The target was an aldehyde-activating protein from Gammaproteobacteria. The site lay across several of its strands, the neighbouring loops and a short stretch of helix, and the binder was an 87-residue minibinder. All the structures and binding effects described here were predicted by computer, and none was measured.

The target sequence: MMKGECVCGEVKFTITGDTSQIIVCHCSTCRKATGAGGVPIIIASNQIFHWDSGVDSIRSWDAPVGEWTTNFCTVCGSPLPRANDADSMAIPAGLITLGGDDLKVEHHIYSSDKPAWEEFGDAGMVHPQAFGSGCSER

The starting binder: QRRLKMLLQVQIDEDGEIYNPLDYDAKGRALKLTPEEAREALRQAAERAAALGYPLEVAESDDIRASATRFEVDGKPREQITVAILQ

Predicted structure:
């Protein structure tokens, strides 16, 4: 069981089952959206994710070009979980406040876009572009 | 083609009260719902599932997928219904 919240604590959520391990996205949009060199994300089935409180403070911003959407807390600006696909939610791993101590970085995606100053301190698999690129699928 | 068109999340307690209702669009944008809007969305989803031969909570098709899960908030039971409409 894991719990997470935004910086101000207005938005809270719970994850009741097993997620993916951590995937770090280094694409330029993720970097600009967060100010970080990459965004660590976990994927959770819709069946194990639920908001506990604060959904009235969730707001979305759509990029005018491309397929980018940011969900954020209107009180503190924290990036928030979003729908990933029909079956799952994508969750910024940095929001987790309870549990998840056994999570490890398993993958880096869009690593060709990582900033030059960033070095990985993990043994995660490195994909120059999308998941699987540069490994066995091109 | 299993692209997400809309994802609905609604929590319902034992008394039928609705909590934390959200609708997500194809880009993952969270759109807040009123309880009345959430009830209507659930009715429409149930009609769509029934037209395909499913009760809502177990629909598994190329058009609609749904699940229901039970959890507790502050020791009180809730059920979350999640409905994905596909295109």
């Amino acid at each position: 069981m894991m719990k997470g919240e935004c910086v101000c604590g207005e938005v809270k959520f719970t994850i009741t089952g097993d997620t993916s391990q951590i995937i770090v996205c280094h694409c330029s949009t993720c970097r600009k959206a967060t100010g970080a060199g990459g965004v660590p994300i976990i994927i959770a089935s819709n069946q194990i994710f639920h908001w506990d409180s604060g959904v009235d403070s969730i707001r979305s911003w759509d990029a005018p070009v491309g397929e980018w959407t940011t969900n954020f807390c209107t009180v503190c600006g924290s990036p928030l979980p979003r729908a990933n696909d029909a079956d799952s939610m994508a969750i910024p791993a940095g929001l987790i406040t309870l549990g998840g101590d056994d999570l490890k970085v398993e993958h880096h995606i869009y690593s060709s876009d990582k900033p030059a100053w960033e070095e990985f301190g993990d043994a995660g698999m490195v994909h120059p572009q999308a998941f699987g690129s540069g490994c066995s699928e091109r | 083609q299993r692209r997400l068109k809309m994802l609905l999340q609604v929590q319902i307690d034992e008394d039928g009260e609705i909590y934390n209702p959200l609708d997500y669009d194809a880009k993952g944008r969270a759109l807040k719902l009123t309880p009345e809007e959430a009830r209507e969305a659930l009715r429409q989803a149930a009609e769509r599932a029934a037209a395909l031969g499913y009760p809502l909570e177990v629909a598994e098709s190329d058009d609609i997928r749904a699940s229901a899960t039970r959890f507790e908030v502050d020791g009180k039971p809730r059920e979350q219904i999640t409905v994905a409409i596909l295109q």

At the outset, the binder's Gln9, Gln11, Asn20, Leu22 and Tyr24 gathered around target Trp51, while its fourth strand made backbone hydrogen bonds to target Ser60 and Asn71. Each candidate was made from the best design up to that point, the parent sequence, and replaced it only if the modelled interface improved.

## Candidate 1: Asp23Leu

Asp23, in the binder's third strand, had no lasting contact with the target. With leucine there, the modelled interface improved greatly, and Asp23Leu entered the parent sequence. Leucine made no steady contact either, but its neighbour Tyr24 traded a hydrogen bond to target Trp51 for one to the backbone of Pro81, and settled against Arg82. Leucine suits strands better than aspartate, so the benefit may have come through the binder's own shape.

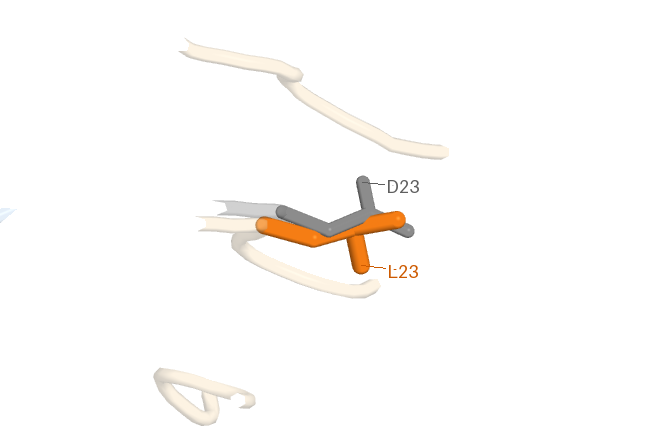
Asp23Leu, with the old side chain gray and the new one orange; target residues, blue in these close-ups, are too distant to appear here. In every panel, a dashed line is a polar contact in that particular model; the text goes by what most predictions agree on, which may be fewer bonds.

## Candidate 2: Gly28Ser

Gly28, in the binder's fourth strand, hydrogen-bonded through its backbone to target Asn71. On mutation to serine, the modelled interface deteriorated. Serine kept that bond and added one to the backbone of target Ala83, but binder Tyr24 and Lys32 lost their bonds to the target backbone. Those losses may have outweighed the gain.

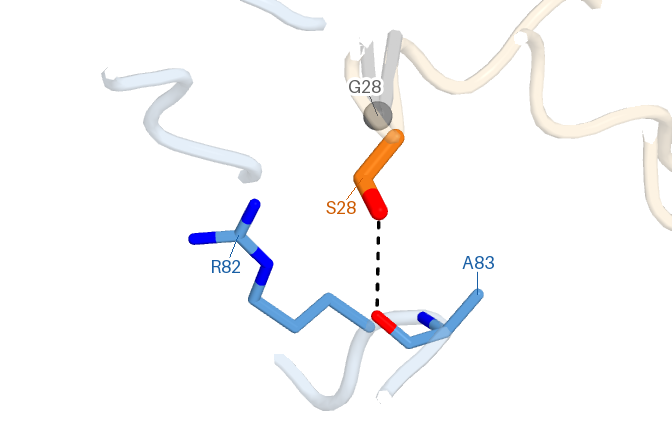
Gly28Ser beside target Arg82 and Ala83.

## Candidate 3: Leu86Phe

The binder's Leu86, in the sixth strand, only grazed target Ala86. The modelled interface deteriorated sharply with phenylalanine. The ring did rest on Ala86, but binder Tyr24 lost its hold on target Pro81 and Arg82, suggesting that extra bulk here shifted more valuable contacts.

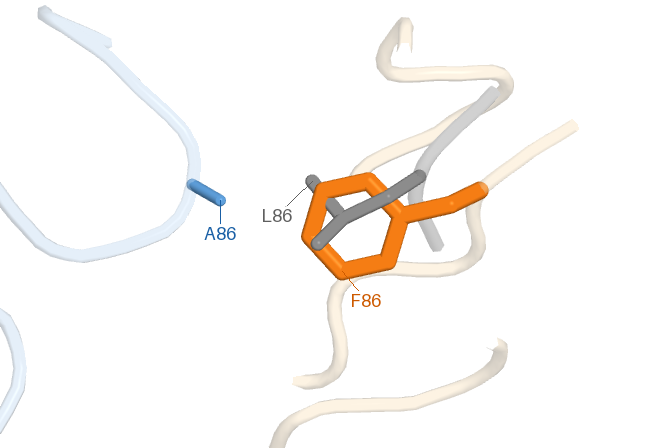
Leu86Phe beside target Ala86.

## Candidate 4: Gln11Asn, Thr69Ile and Gln80Glu

These mutations changed three binder strand residues that hydrogen-bonded to the target backbone: Gln11 at Trp51, Thr69 at Gln47, and Gln80 at Phe49 and Trp51. The modelled interface deteriorated severely, and no reliable binding arrangement emerged. Shortening one amide, removing a hydroxyl and turning another amide into an acid could each have broken bonds, so no single mutation could be blamed.

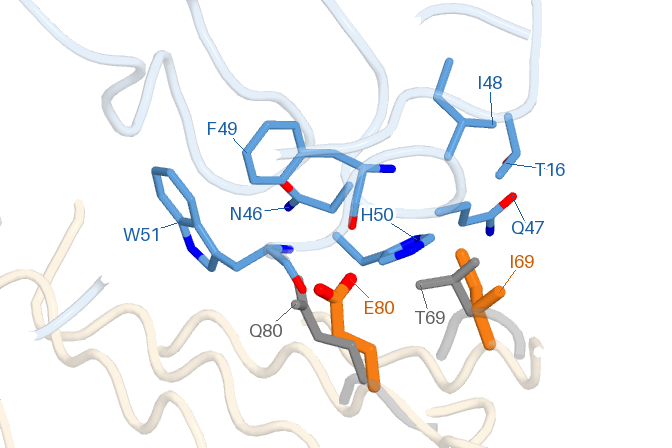
Thr69Ile and Gln80Glu, laid onto the parent's pose, near target Gln47, Phe49, His50 and Trp51.

## Candidate 5: Leu7Val, Gln9Glu and Ala84Val

In the binder's first strand, Leu7 lay against target Ala83 and Gln9 hydrogen-bonded to Trp51; in its sixth, Ala84 touched target Ala86. With all three mutated, the modelled interface deteriorated. Val7 moved to target Ala86, Glu9 and Val84 made only glancing contacts, and Tyr24 lost its grip on target residues 81 to 83. That disturbance may have mattered, though the mutations' separate effects were unresolved.

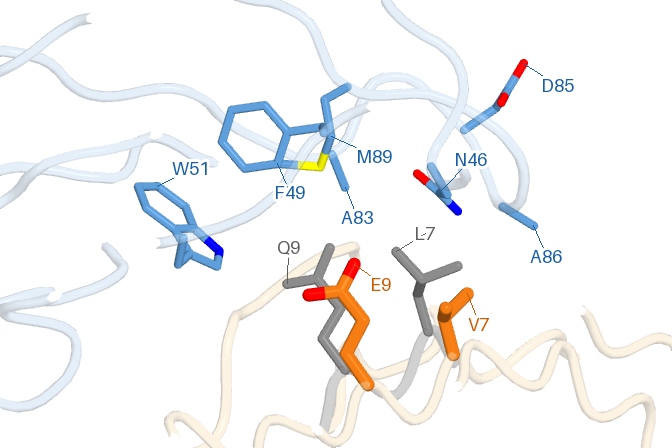
Leu7Val and Gln9Glu near target Trp51, Ala83 and Ala86.

## Candidate 6: Gly28Ser, Lys32Pro and Val73Phe

The binder's Gly28 bonded to target Asn71, and its Lys32 touched target Asp56 and bonded to the backbone of Ile58. Val73, in the fifth strand, had no regular partner. The modelled interface improved, and all three mutations joined the parent sequence. Ser28 again bonded to the backbone of target Ala83, Pro32 stayed against Asp56, and Phe73 reached Asp52. Since serine alone had been unfavorable, the gain probably depended on proline's rigidity, phenylalanine's reach or the combination.

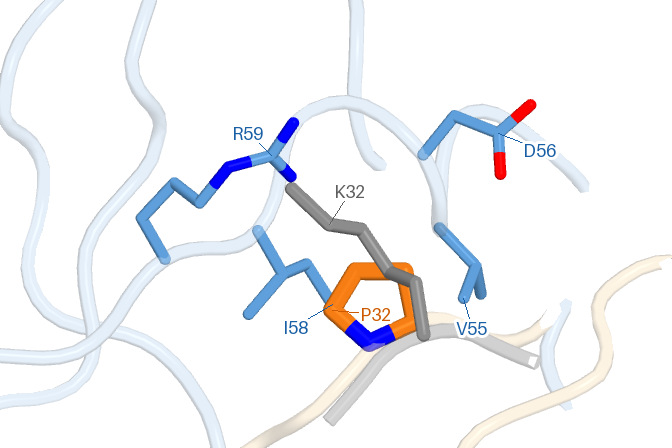
Lys32Pro with target Val55, Asp56, Ile58 and Arg59.

## Candidate 7: Gln11Glu

The binder's Gln11 hydrogen-bonded to the backbone of target Trp51. When its amide became an acid, the modelled interface deteriorated. Glu11 merely brushed target His50 and Trp51, and binder Gln80 also lost its bond to Trp51. Charged glutamate cannot donate a hydrogen bond, which this position seemed to need.

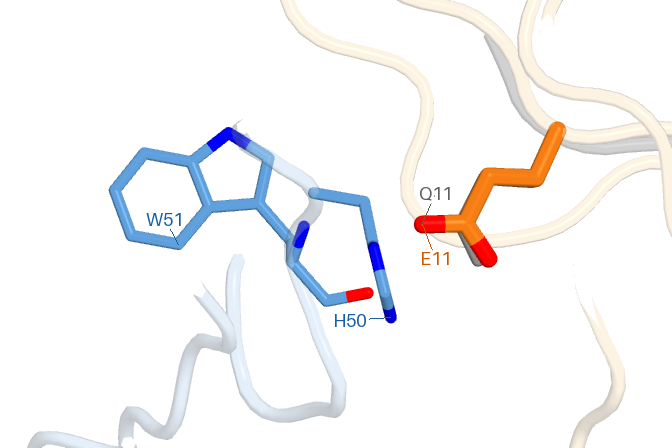
Gln11Glu beside target His50 and Trp51.

## Candidate 8: Tyr24Val

From the binder's third strand, Tyr24 bonded to the backbone of target Pro81 and nestled against Arg82, Ala83 and Met89. Valine caused a large deterioration in the modelled interface. It scarcely reached Ala83, and binder Ser28 lost its hydrogen bonds too. A short side chain apparently could replace neither the ring's surface nor its hydroxyl.

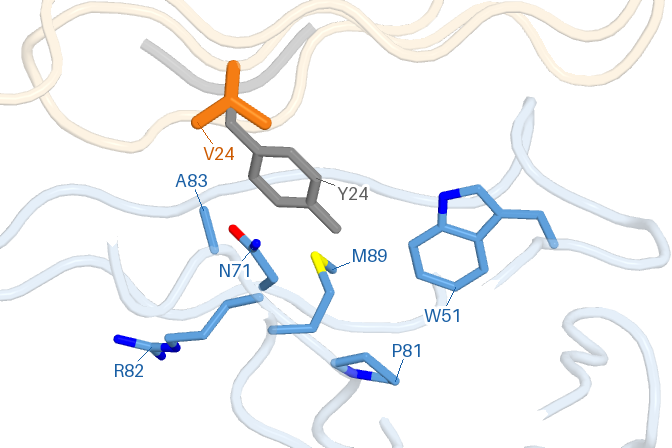
Tyr24Val among target Trp51, Pro81, Arg82, Ala83 and Met89.

## Candidate 9: Leu22Phe

Leu22, on the same binder strand, rested on target Trp51. The modelled interface deteriorated greatly when it became phenylalanine. The ring lay against target Val55 and Ile58 instead, suggesting that leucine's fit against the tryptophan mattered more than added hydrophobic surface.

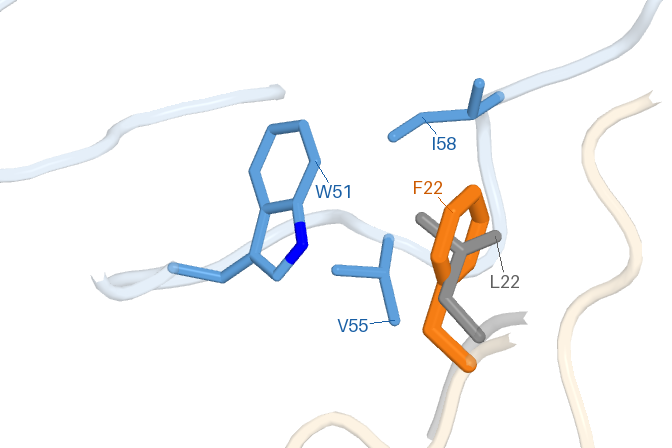
Leu22Phe with target Trp51, Val55 and Ile58.

## Candidate 10: Pro21Ile

Pro21, in a binder loop, made only faint contact with target Val55. With isoleucine, the modelled interface deteriorated severely, and the binder could not be placed with confidence. So slight a contact did not explain this; proline may have held the loop in shape between binder Asn20 and Leu22.

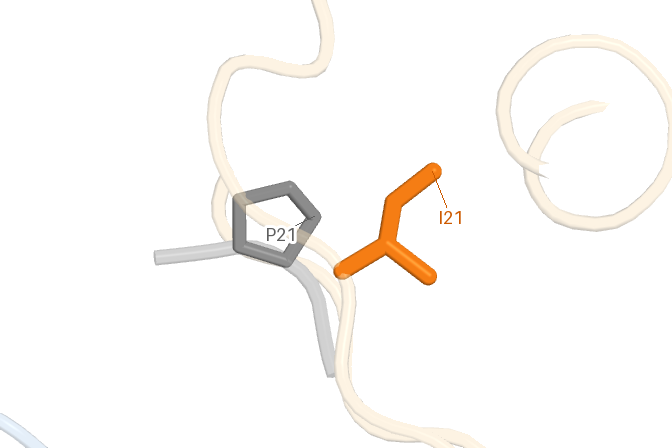
Pro21Ile, with no target residue near enough to draw.

## Candidate 11: Gln11Met

This mutation put methionine in place of the binder glutamine that bonded to the backbone of target Trp51. The modelled interface deteriorated sharply. Met11 only skimmed target His50 and Trp51, while binder Thr69 and Gln80 lost bonds to the target backbone. Similar length, it appeared, was no substitute for the amide.

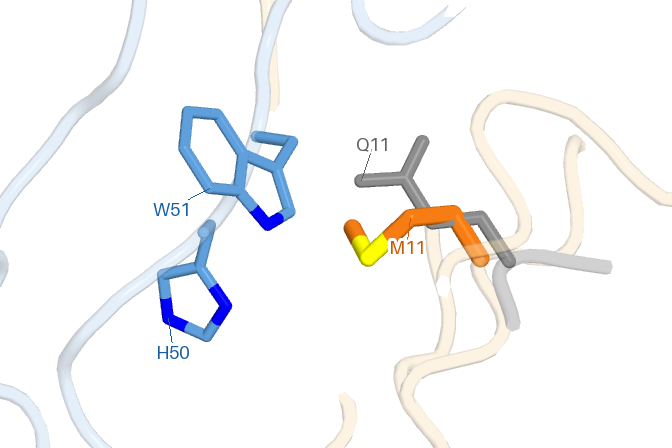
Gln11Met beside target His50 and Trp51.

## Candidate 12: Phe71Trp

Phe71, in the binder's fifth strand, lay against target His50. Enlarging it to tryptophan made the modelled interface deteriorate. The His50 contact survived, but nearby binder Thr69 now touched target Gln47 without bonding to its backbone. The larger ring may have nudged the strand.

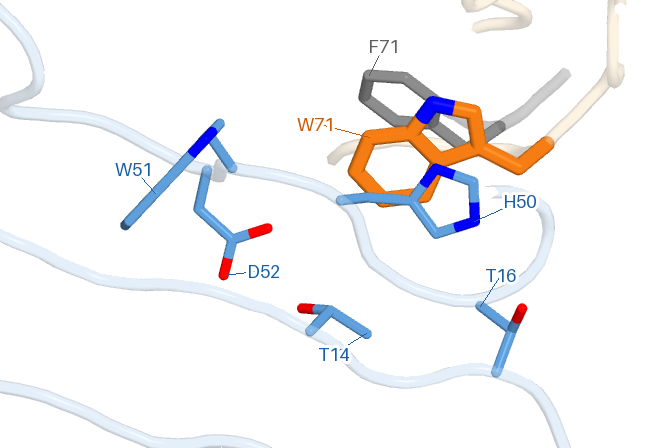
Phe71Trp near target His50, Trp51 and Asp52.

## Candidate 13: Arg29His

Arg29, in the binder's fourth strand, stretched across the target's Ser60, Asp62 and Thr69. Histidine left the modelled interface essentially unchanged, so the parent sequence kept arginine. His29 still touched Ser60 and Asp62 and hydrogen-bonded to the latter, plausibly an even exchange on this polar patch.

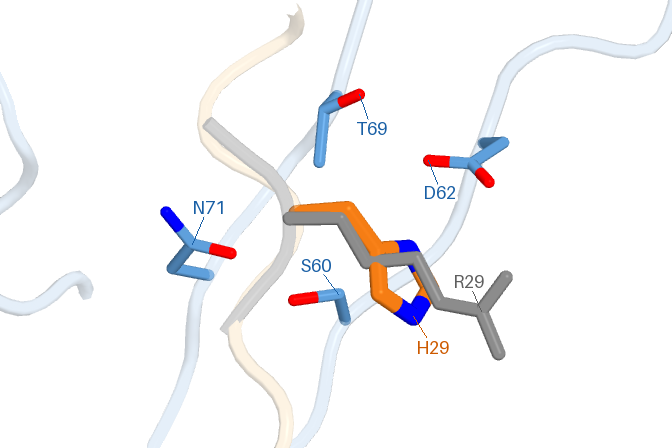
Arg29His with target Ser60, Asp62, Thr69 and Asn71.

## Candidate 14: Tyr24Arg

Here arginine replaced the binder tyrosine that engaged target Pro81, Arg82, Ala83 and Met89. The modelled interface deteriorated drastically, leaving no dependable pose to inspect. As with valine, losing the ring and hydroxyl was the likely cause, and a positive charge near target Arg82 may have added to it.

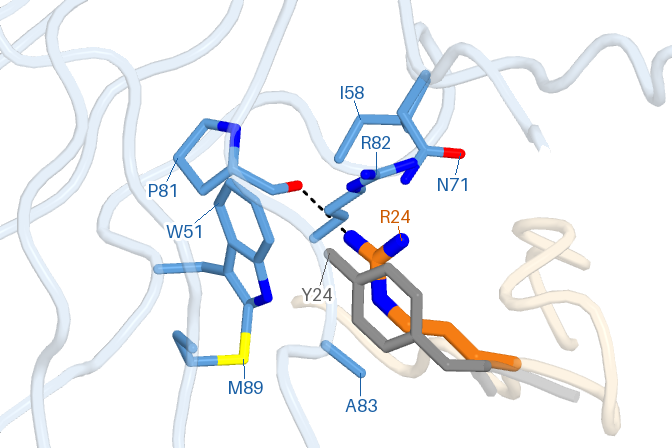
Tyr24Arg with target Trp51, Pro81, Arg82, Ala83 and Met89.

## Candidate 15: Pro21His

The binder's loop proline, just within reach of target Val55, became histidine. A severe deterioration of the modelled interface followed, with the binder's placement uncertain. Two very different replacements had now behaved alike, which pointed to proline's backbone constraint as the feature that mattered.

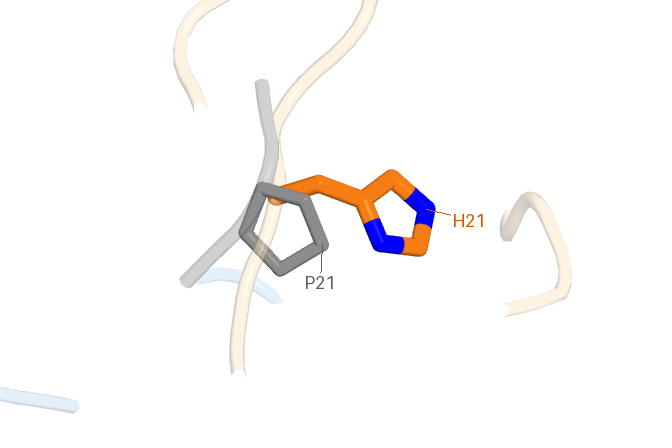
Pro21His, with no target residue within drawing range.

## Candidate 16: Phe73Met

The binder's Phe73 leaned on target Asp52. With methionine, the modelled interface held about level, and the mutation was not kept. Met73 made the same contact, so an aromatic ring seemed unnecessary as long as the side chain reached.

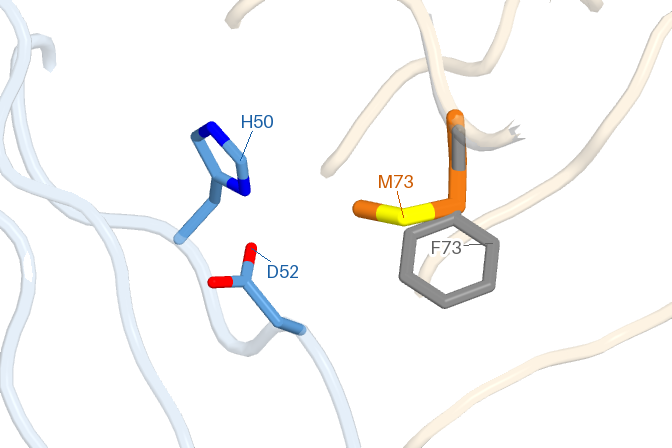
Phe73Met beside target His50 and Asp52.

## Candidate 17: Gln9Leu

Gln9, in the binder's first strand, hydrogen-bonded to target Trp51. The modelled interface stayed much the same with leucine, and glutamine remained. Leu9 lightly touched target Phe49 and Trp51. Binder Thr69 and Gln80 lost bonds to the target backbone while Asn20 gained others, perhaps balancing the losses.

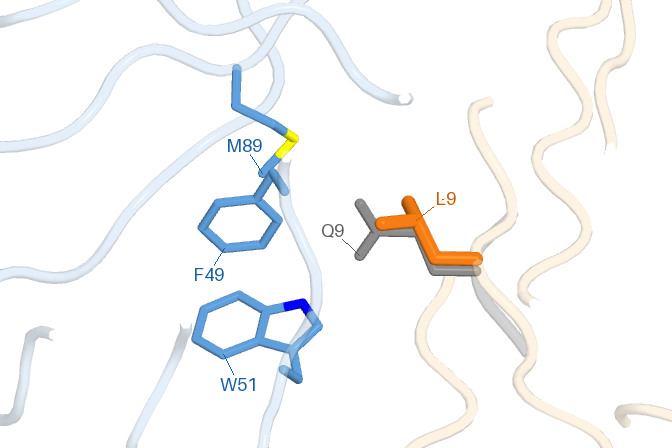
Gln9Leu with target Phe49, Trp51 and Met89.

## Candidate 18: Leu4Glu

Leu4, in the binder's N-terminal loop, sat against target Asp85 and Ala86. Glutamate made the modelled interface deteriorate. It held no steady contact, although binder Lys5 now reached Asp85. Repulsion from this acidic target loop, along with lost hydrophobic contact, was a plausible cause.

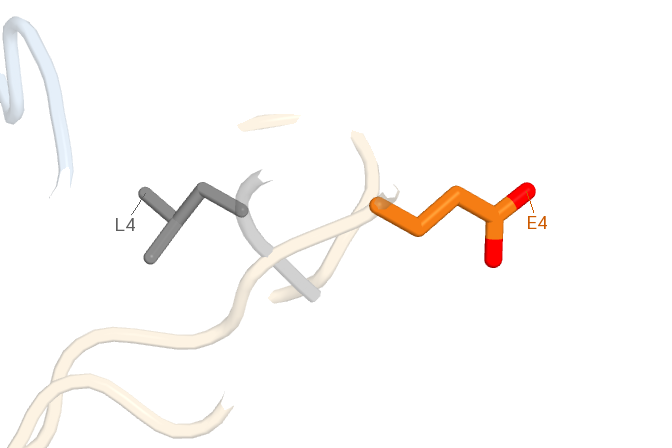
Leu4Glu, with the old binder laid onto the new pose and no target residue close enough to show.

## Candidate 19: Leu86Ala

The binder's Leu86, in marginal contact with target Ala86, was trimmed to alanine. The modelled interface improved, and the mutation was kept. Alanine itself hardly touched the target, but binder Arg2 now lay against target Ala86 and Asp87 and made a backbone-to-backbone hydrogen bond with the former. Binder Leu7, Ser67 and Ala84 gave up contacts. Given the opposite result with phenylalanine, less bulk may have let the binder's N-terminus settle onto the target loop.

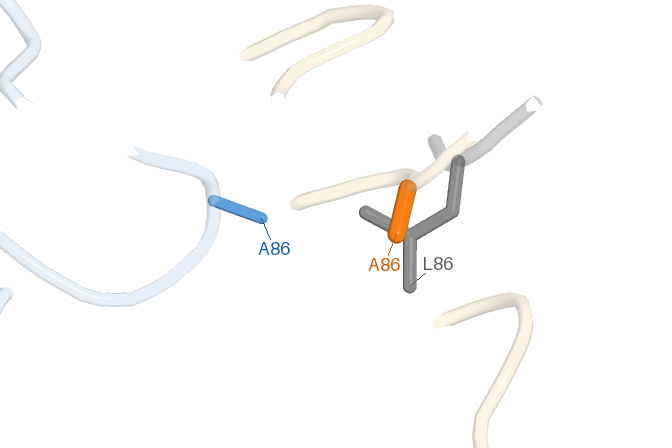
Leu86Ala beside target Ala86.

## The resulting design

Candidate 19 was the best overall. It carried Asp23Leu, Gly28Ser, Lys32Pro, Val73Phe and Leu86Ala, and its modelled interface was confidently predicted and greatly improved over the start.

Its sequence: QRRLKMLLQVQIDEDGEIYNPLLYDAKSRALPLTPEEAREALRQAAERAAALGYPLEVAESDDIRASATRFEFDGKPREQITVAIAQ

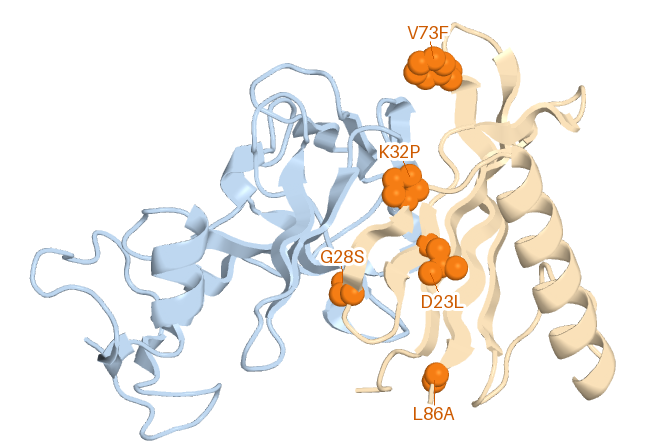
The final complex, with the target pale blue, the binder pale orange and side chains that differ from the start as orange spheres.

So what did this target want from a binder? At the centre, the predictions favored tyrosine at binder position 24, against target Pro81 to Ala83 and Met89, leucine at 22 against target Trp51, and proline at 21, probably for loop shape. They also favored polar partners for the target backbone from Gln47 to Trp51: glutamine at binder position 11 and, less certainly, threonine at 69 and glutamine at 80.

Around that centre, they favored binder Phe71 on target His50 and binder Leu4 on the acidic loop. Leucine at 23 and a small residue at 86 helped with little or no direct contact, while Ser28, Pro32 and Phe73 were supported only as a set. Binder positions 9, 29 and 73 tolerated leucine, histidine and methionine, respectively. The predictions argued against acids at binder positions 4 and 11, larger rings at 22, 71 and 86, and replacing Gln11, Pro21 or Tyr24.